Student: The target is a YHS domain-containing protein from Alphaproteobacteria: MKSWPEKKTWMCLSLVLTLHLCVFAGDSLARPQVFVPDTISGYAIGGHDPVSYFVDSRPRQGSRRYEFKWGGAEWIFVNEGNLAAFQRDPDAYAPLFAGCGGYALSEGFAAAGNPFIYAIVEGKLVFFHSVVNRFLFLVNGTQLMKAAQENAATVGCIPEL

The starting nanobody, numbered sequentially along its chain, is: QVQLQESGGGLVMTGGSLRLSCAVSGRTFSLYAVAWFRQAPGKEREFVSGMLWDEDFTYSADSVKDRFTISRDKTKNTVYLQMNSLKPEDTAVYYCAADRGGPGGIVTLLSDFDYWGQGTQVTVSS

Folding the sequences together gives this model.
């Protein structure tokens, strides 16, 4: 009966490997972003299509015909293609920091991001409260991006209504 | 397209002054910002001073904010850097750069402004 000691040894090794894989898989899971819907429109980011920032190089108003619920809010899109792209990978297109201003967050506080005042930084959409804040952020961009990401862990980034 | 041409660099004694000029030509109506950068030998390029094209706003790095002033002559489409109380550590190649604010805004980090001049050497001797 050689199966008993080998099974116990295999089970212990398997448990350790499984625990490591679970920890790594847990650590690699995307953290959900929670968006506060715009109080007037009822949509995330004021009803602007998040994909349009990338494919059209500007915010475009979405249509109620193309809707998707994600991150605690309804999202609307210009067309079926943009809807499908967002459904496939929402985090690729949704603004960082739940739509909070990147500069204010880098300074340690939450401020509403304006969907018309934005930049794409290292392939990610970032909103700002003002054109001055955007300028200040991008002048020190590497440093302030790091600071904003660090502060996002401790500052509840829910833009003011 | 936008073209940038720096001038006004040279050799100056410690404590002296220089004024750099950046002639901005081409399709300037869509510019977002213009800024001066510098690069000393063996160092990375760093931001010096910048301004918004359509807003009354300027900003300078802490190391120069009391000594350097950025300004613009709208009639000549020329951006200036007035450098006072120059120190040996100000020795560098100075670049003028301009940005259109790529997909509806500035797309990237400091080094990725859309347009760059050729640079002008500033040397501050003891």

Tutor: All structures and outcomes here are computed predictions, not measurements of binding.

Student: What do p.Val107Pro and p.Leu110Arg do in the nanobody's CDR3?

Tutor: They are predicted to impair binding. Val107 grazes the target's Ile120 and Val121, and Leu110 its Leu138 and Val139. In a shifted pose, Pro107 only brushes Tyr118 and Arg110 brushes Ile120. The binder also loses Pro103's backbone hydrogen bond to Tyr118 and Leu109's packing on Gly141. Proline's rigidity or arginine's charge may suit this hydrophobic surface poorly. The starting design remains the template.

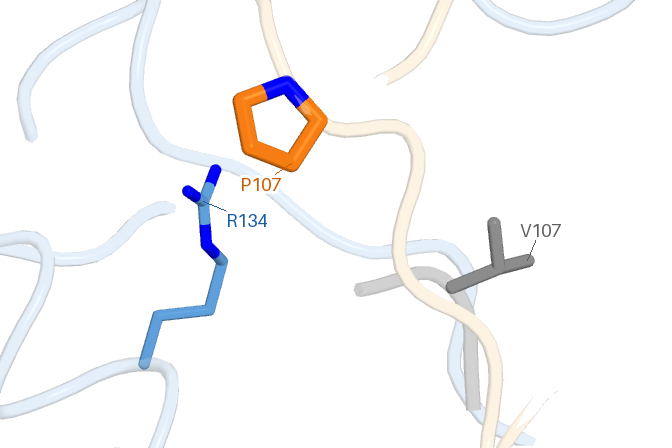
The p.Val107Pro site near target Arg134, with the old binder laid onto the new pose; old side chains are gray, new ones orange and target residues blue. Dashes in these pictures mark polar contacts in a single prediction; a bond that most other predictions lack is treated as absent in the text.

Student: How about p.Ser30Gly in CDR1 with p.Leu110Tyr?

Tutor: This candidate outperforms the template in silico and replaces it. Position 30 makes no steady contact either way, but Tyr110 packs against target Val139, which leucine only skimmed. The binder's Tyr59 also gains Val139, although Pro103 loses its bond to Tyr118. The larger ring plausibly covers this patch better, but neither mutation is tested alone.

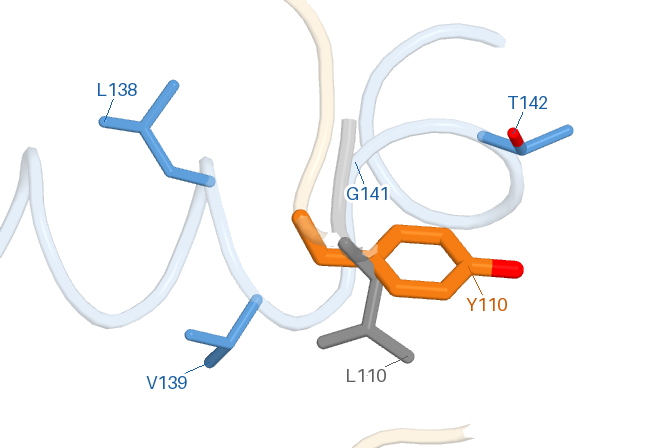
The p.Leu110Tyr mutation beside target Leu138, Val139, Gly141 and Thr142.

Student: And p.Tyr110His with p.Phe113Leu, both in CDR3?

Tutor: By the model, that candidate is less likely to bind. His110 gives up target Val139 and just reaches Thr142. Leu113 loses phenylalanine's faint contacts with Phe135 and Val139, and the binder's Tyr32 loses a hydrogen bond to Arg134. Both replacements are smaller, so they probably leave hydrophobic surface uncovered.

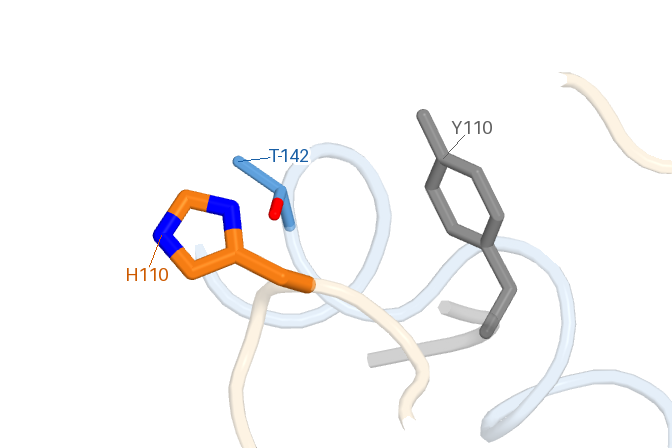
The p.Tyr110His site near target Thr142, with the old binder laid onto the new pose.

Student: What about p.Phe57Leu in CDR2 with p.Thr108Val in CDR3?

Tutor: The pair is predicted to be strongly deleterious, and no reliable pose emerges. In the template, Phe57 lies against Val132, Phe135 and Leu136 on a target helix, while Thr108 hardly meets Ile120. Losing the broad aromatic face is the likelier cause, though that is only an inference.

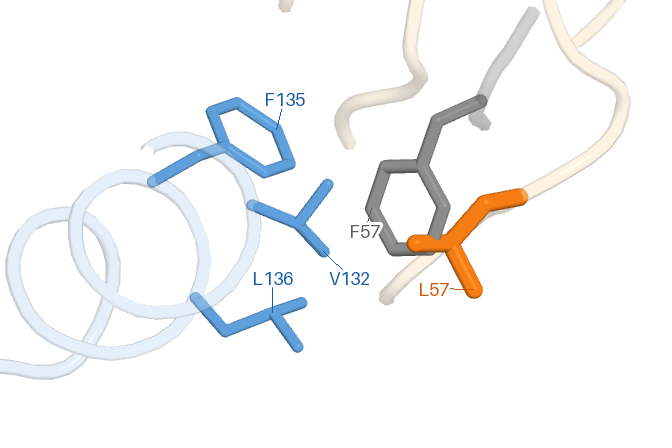
The p.Phe57Leu mutation with target Val132, Phe135 and Leu136.

Student: What happens with p.Gly104Arg and p.Ile106Met in CDR3?

Tutor: They are predicted to be about neutral, so the template stays. Gly104 has a backbone hydrogen bond with the target's Ser57, whereas Arg104 makes no lasting contact. Met106 packs on target Ala119 where isoleucine packed on Ile120. That bond seems dispensable here, and methionine keeps a hydrophobic contact with the same strand.

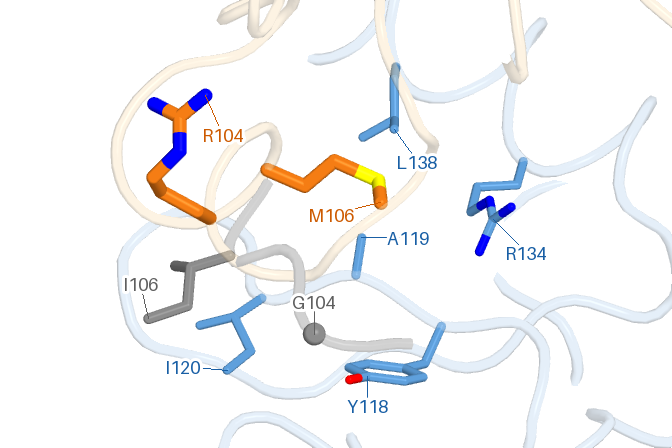
The p.Ile106Met and p.Gly104Arg sites near target Tyr118, Ala119 and Ile120, with the old binder laid onto the new pose.

Student: And p.Tyr32Trp in CDR1 with p.Tyr59Trp in CDR2?

Tutor: These are expected to reduce affinity sharply, and the model cannot place the binder with confidence. Tyr32 packs on target Phe135 and hydrogen-bonds to Arg134 and the backbone of Val131 and Phe135. Tyr59 packs on Leu136 and Val139 and hydrogen-bonds to Asn140. Tryptophan is bulkier and lacks the hydroxyl, so it could disrupt either site.

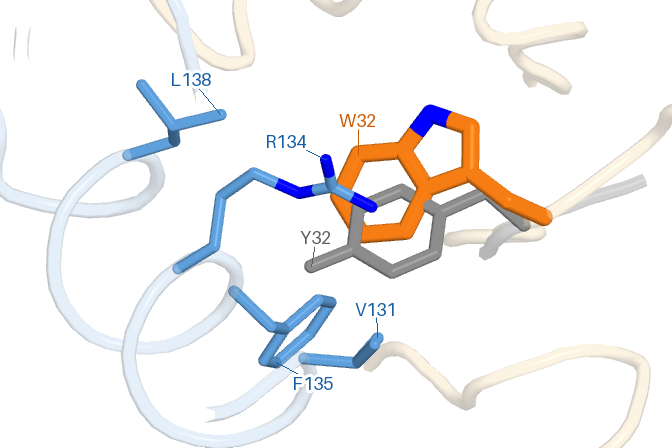
The p.Tyr32Trp mutation among target Val131, Arg134, Phe135 and Leu138.

Student: How does p.Leu52Asn in CDR2 fare with p.Ile106Val?

Tutor: It underperforms badly in silico, with no dependable pose. Leu52 nestles against target Val131, Val132 and Phe135, where a polar amide would probably lack hydrogen-bond partners. Shortening Ile106, which rests on target Ile120, is the milder change chemically, but this candidate cannot separate the two.

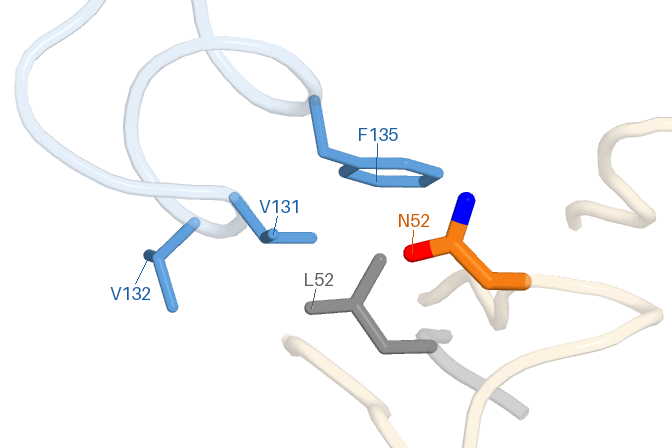
The p.Leu52Asn mutation facing target Val131, Val132 and Phe135.

Student: What of p.Thr108Trp with p.Tyr110Leu?

Tutor: The combination is predicted to impair binding. Trp108 gains packing on target Leu138, where threonine only grazed Ile120, but Leu110 loses Val139 and finds no steady partner. A new contact does not guarantee a better design, and the result fits a preference for tyrosine at 110.

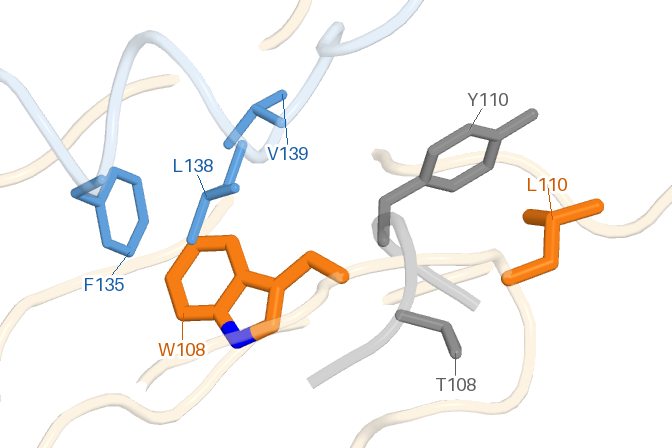
The p.Tyr110Leu and p.Thr108Trp sites near target Phe135, Leu138 and Val139, with the old binder laid onto the new pose.

Student: And p.Tyr59Phe with p.Gly104Ser?

Tutor: This candidate is much less likely to bind, by the model. Phe59 still packs on target Leu136 and Val139 but cannot hydrogen-bond to Asn140. Ser104 loses the backbone bond with target Ser57, and the binder's Glu55 leaves Val131. The bond to Ser57 also vanishes in the neutral Arg104 candidate, so the missing tyrosine hydroxyl is the stronger suspect.

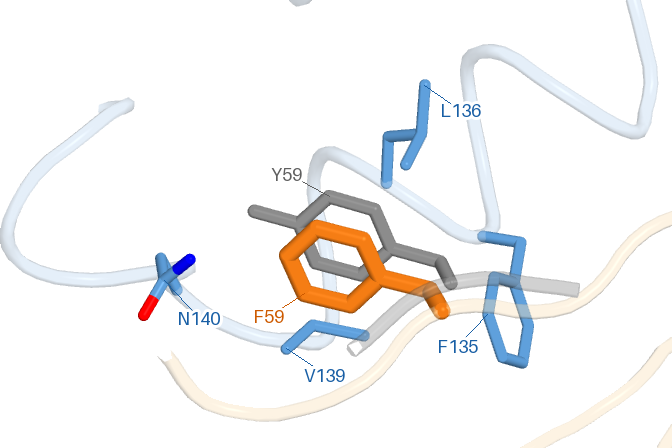
The p.Tyr59Phe mutation beside target Phe135, Leu136, Val139 and Asn140.

Student: Suppose p.Gly104Ser comes with p.Gly50Asn in CDR2?

Tutor: A large drop in affinity is expected, and no trustworthy pose forms. Gly50 lightly touches target Phe135, so asparagine might crowd that ring. Gly104's bond with target Ser57 is also at stake, and since both Ser104 candidates do poorly, serine may share the blame.

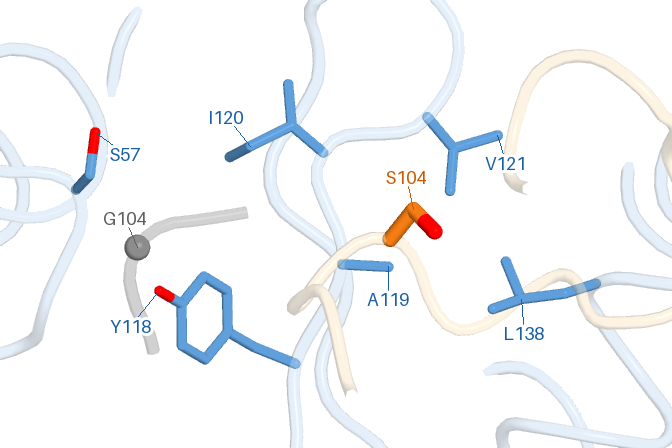
The p.Gly104Ser site near target Ser57, Tyr118 and Ile120, with the variant laid onto the template's pose.

Student: What about p.Gly102Phe and p.Val107Lys in CDR3?

Tutor: Together they are predicted to impair binding severely, leaving the pose uncertain. Gly102 has no steady contact, but a bulky ring could restrict the loop. Val107 packs on target Leu138, a hydrophobic partner that would likely suit charged lysine poorly.

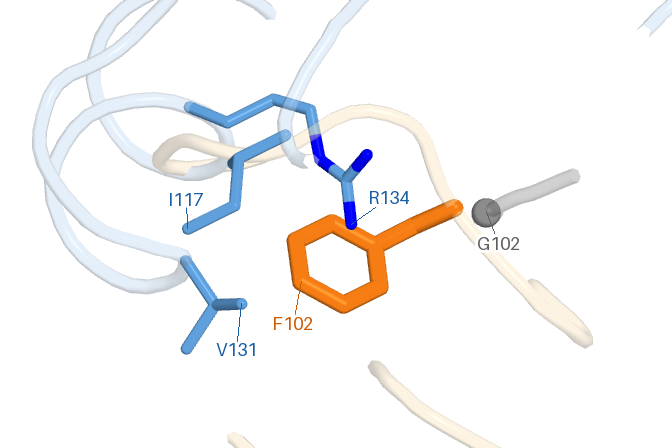
The p.Gly102Phe site near target Ile117, Val131 and Arg134, with the variant laid onto the template's pose.

Student: And p.Gly101Thr in CDR3 with p.Ile106Val?

Tutor: These are predicted to be beneficial, and the candidate becomes the template. Val106 keeps the packing on target Ile120, and position 101 has no steady contact before or after. The binder's Pro103 gains backbone hydrogen bonds to Tyr118 and Arg134, while Tyr32 loses its bond to Arg134. Threonine may steady the loop, though neither mutation is isolated. Valine is evidently tolerated here, which points to Asn52 as the trouble in its earlier pairing.

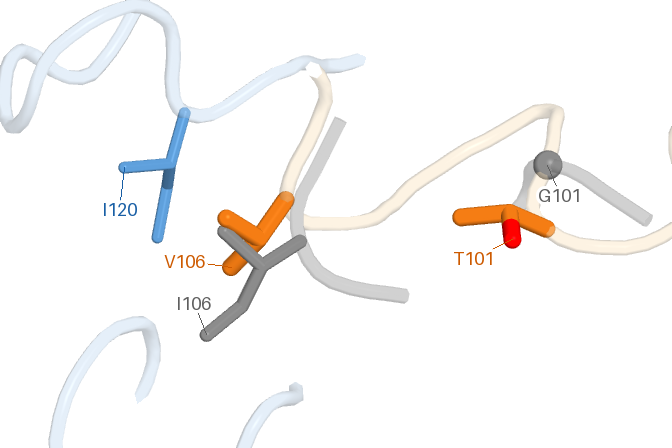
The p.Ile106Val and p.Gly101Thr mutations, with target Ile120.

Student: What do p.Gly105His and p.Tyr110Pro do in that loop?

Tutor: They are expected to reduce affinity greatly, and the model settles on no clear pose. In the new template, Gly105 forms a backbone hydrogen bond with target Ile120, and Tyr110 packs on Gly141. Histidine may crowd the backbone pairing, while proline removes the aromatic ring and constrains the chain.

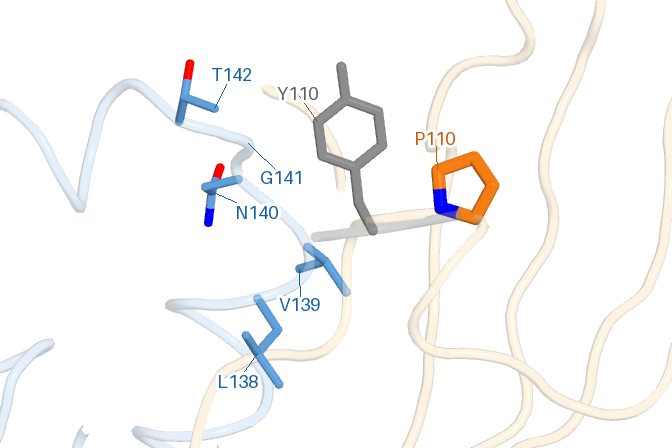
The p.Tyr110Pro site near target Val139, Gly141 and Thr142, with the variant laid onto the template's pose.

Student: How about p.Leu52Asn with p.Asp99Gln in CDR3?

Tutor: The candidate underperforms by a wide margin in silico. It adopts a different pose, with Asn52 against target Val139 instead of Val131, Val132 and Phe135. Gln99 loses aspartate's slight contact with target Arg134. This again suggests that position 52 needs a hydrophobic side chain.

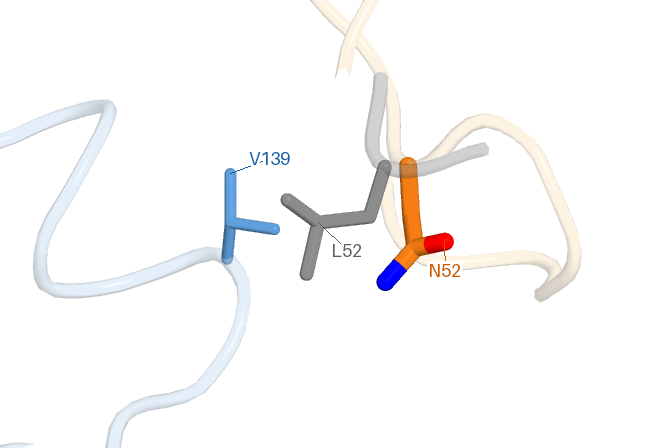
The p.Leu52Asn site near target Val139, with the old binder laid onto the new pose.

Student: And p.Leu52Ser with p.Glu55Ser, both in CDR2?

Tutor: By the model, binding becomes far less likely. Ser52 abandons leucine's three partners and only skims target Val139, while Ser55 loses Val131. The pose shifts, and the binder's Tyr32 loses its packing on Arg134 and its bonds to the Val131 and Phe135 backbone. Two small polar residues probably cannot hold this face of the helix.

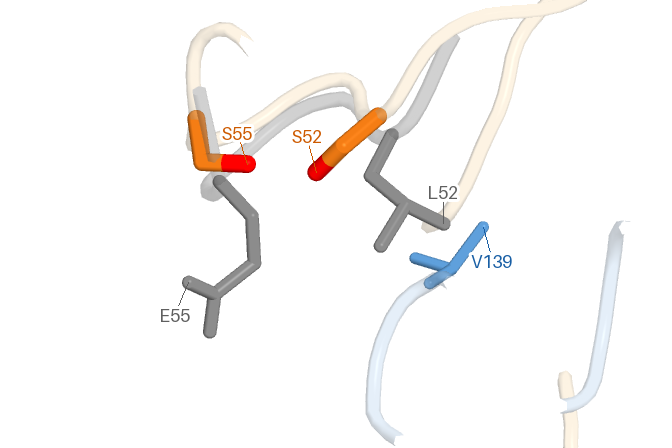
The p.Leu52Ser and p.Glu55Ser sites with target Val139, with the old binder laid onto the new pose.

Student: What about p.Tyr59Asp with p.Gly102Ser?

Tutor: That pair is predicted to be highly deleterious. Asp59 keeps target Leu136 but loses Phe135, Val139 and the bond to Asn140. Position 102 trades a faint contact with target Arg134 for one with Ser57, and the backbone bonds from the binder's Pro103 and Gly105 disappear. A short acid seems a poor substitute for tyrosine, though Ser102 may also disturb CDR3.

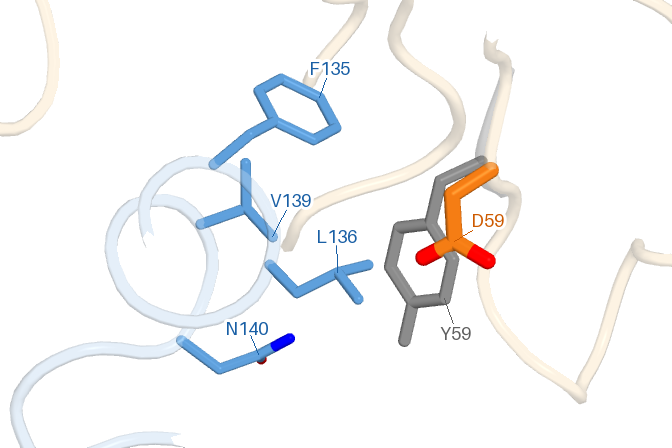
The p.Tyr59Asp mutation beside target Phe135, Leu136, Val139 and Asn140.

Student: Which design comes out best overall?

Tutor: The one carrying p.Ser30Gly, p.Gly101Thr, p.Ile106Val and p.Leu110Tyr. It far outperforms the start in silico, with a confidently predicted interface: QVQLQESGGGLVMTGGSLRLSCAVSGRTFGLYAVAWFRQAPGKEREFVSGMLWDEDFTYSADSVKDRFTISRDKTKNTVYLQMNSLKPEDTAVYYCAADRTGPGGVVTLYSDFDYWGQGTQVTVSS

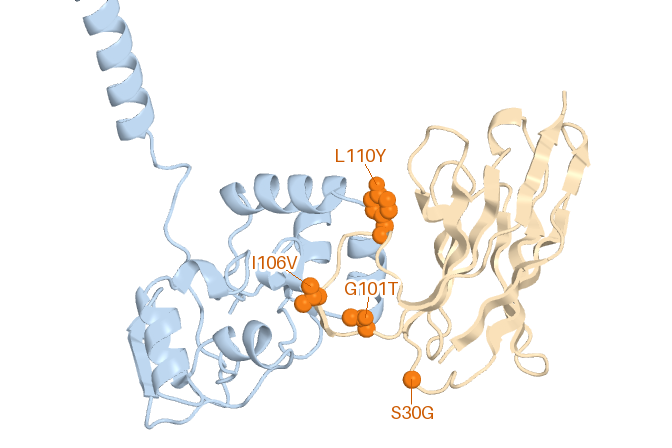
The final complex, with the target pale blue, the binder pale orange and side chains that differ from the start as orange spheres.

Student: So what does this target want from a binder?

Tutor: The predictions favor hydrophobic cover for the target helix around Phe135, supplied by the binder's Ala33, Phe47, Leu52 and Phe57, with Glu55 resting on Val131. They favor tyrosine at 32 and 59, combining ring packing with hydrogen bonds to the helix backbone and Asn140, respectively.

In CDR3, they favor a backbone that pairs with the target strand, Pro103 with Tyr118 and both Gly105 and Val107 with Ile120. Aliphatic side chains suit 106 and 107, against target Ile120 and Leu138, and tyrosine suits 110, near Val139 and Gly141.

They disfavor polar residues at 52, replacing the aromatics at 32, 57, 59 or 110, proline or lysine at 107, and the side chains tried in place of Gly50, Gly102 and Gly105. Because every candidate pairs two mutations, these preferences are inferences, best supported where they recur, at 52, 59 and 110.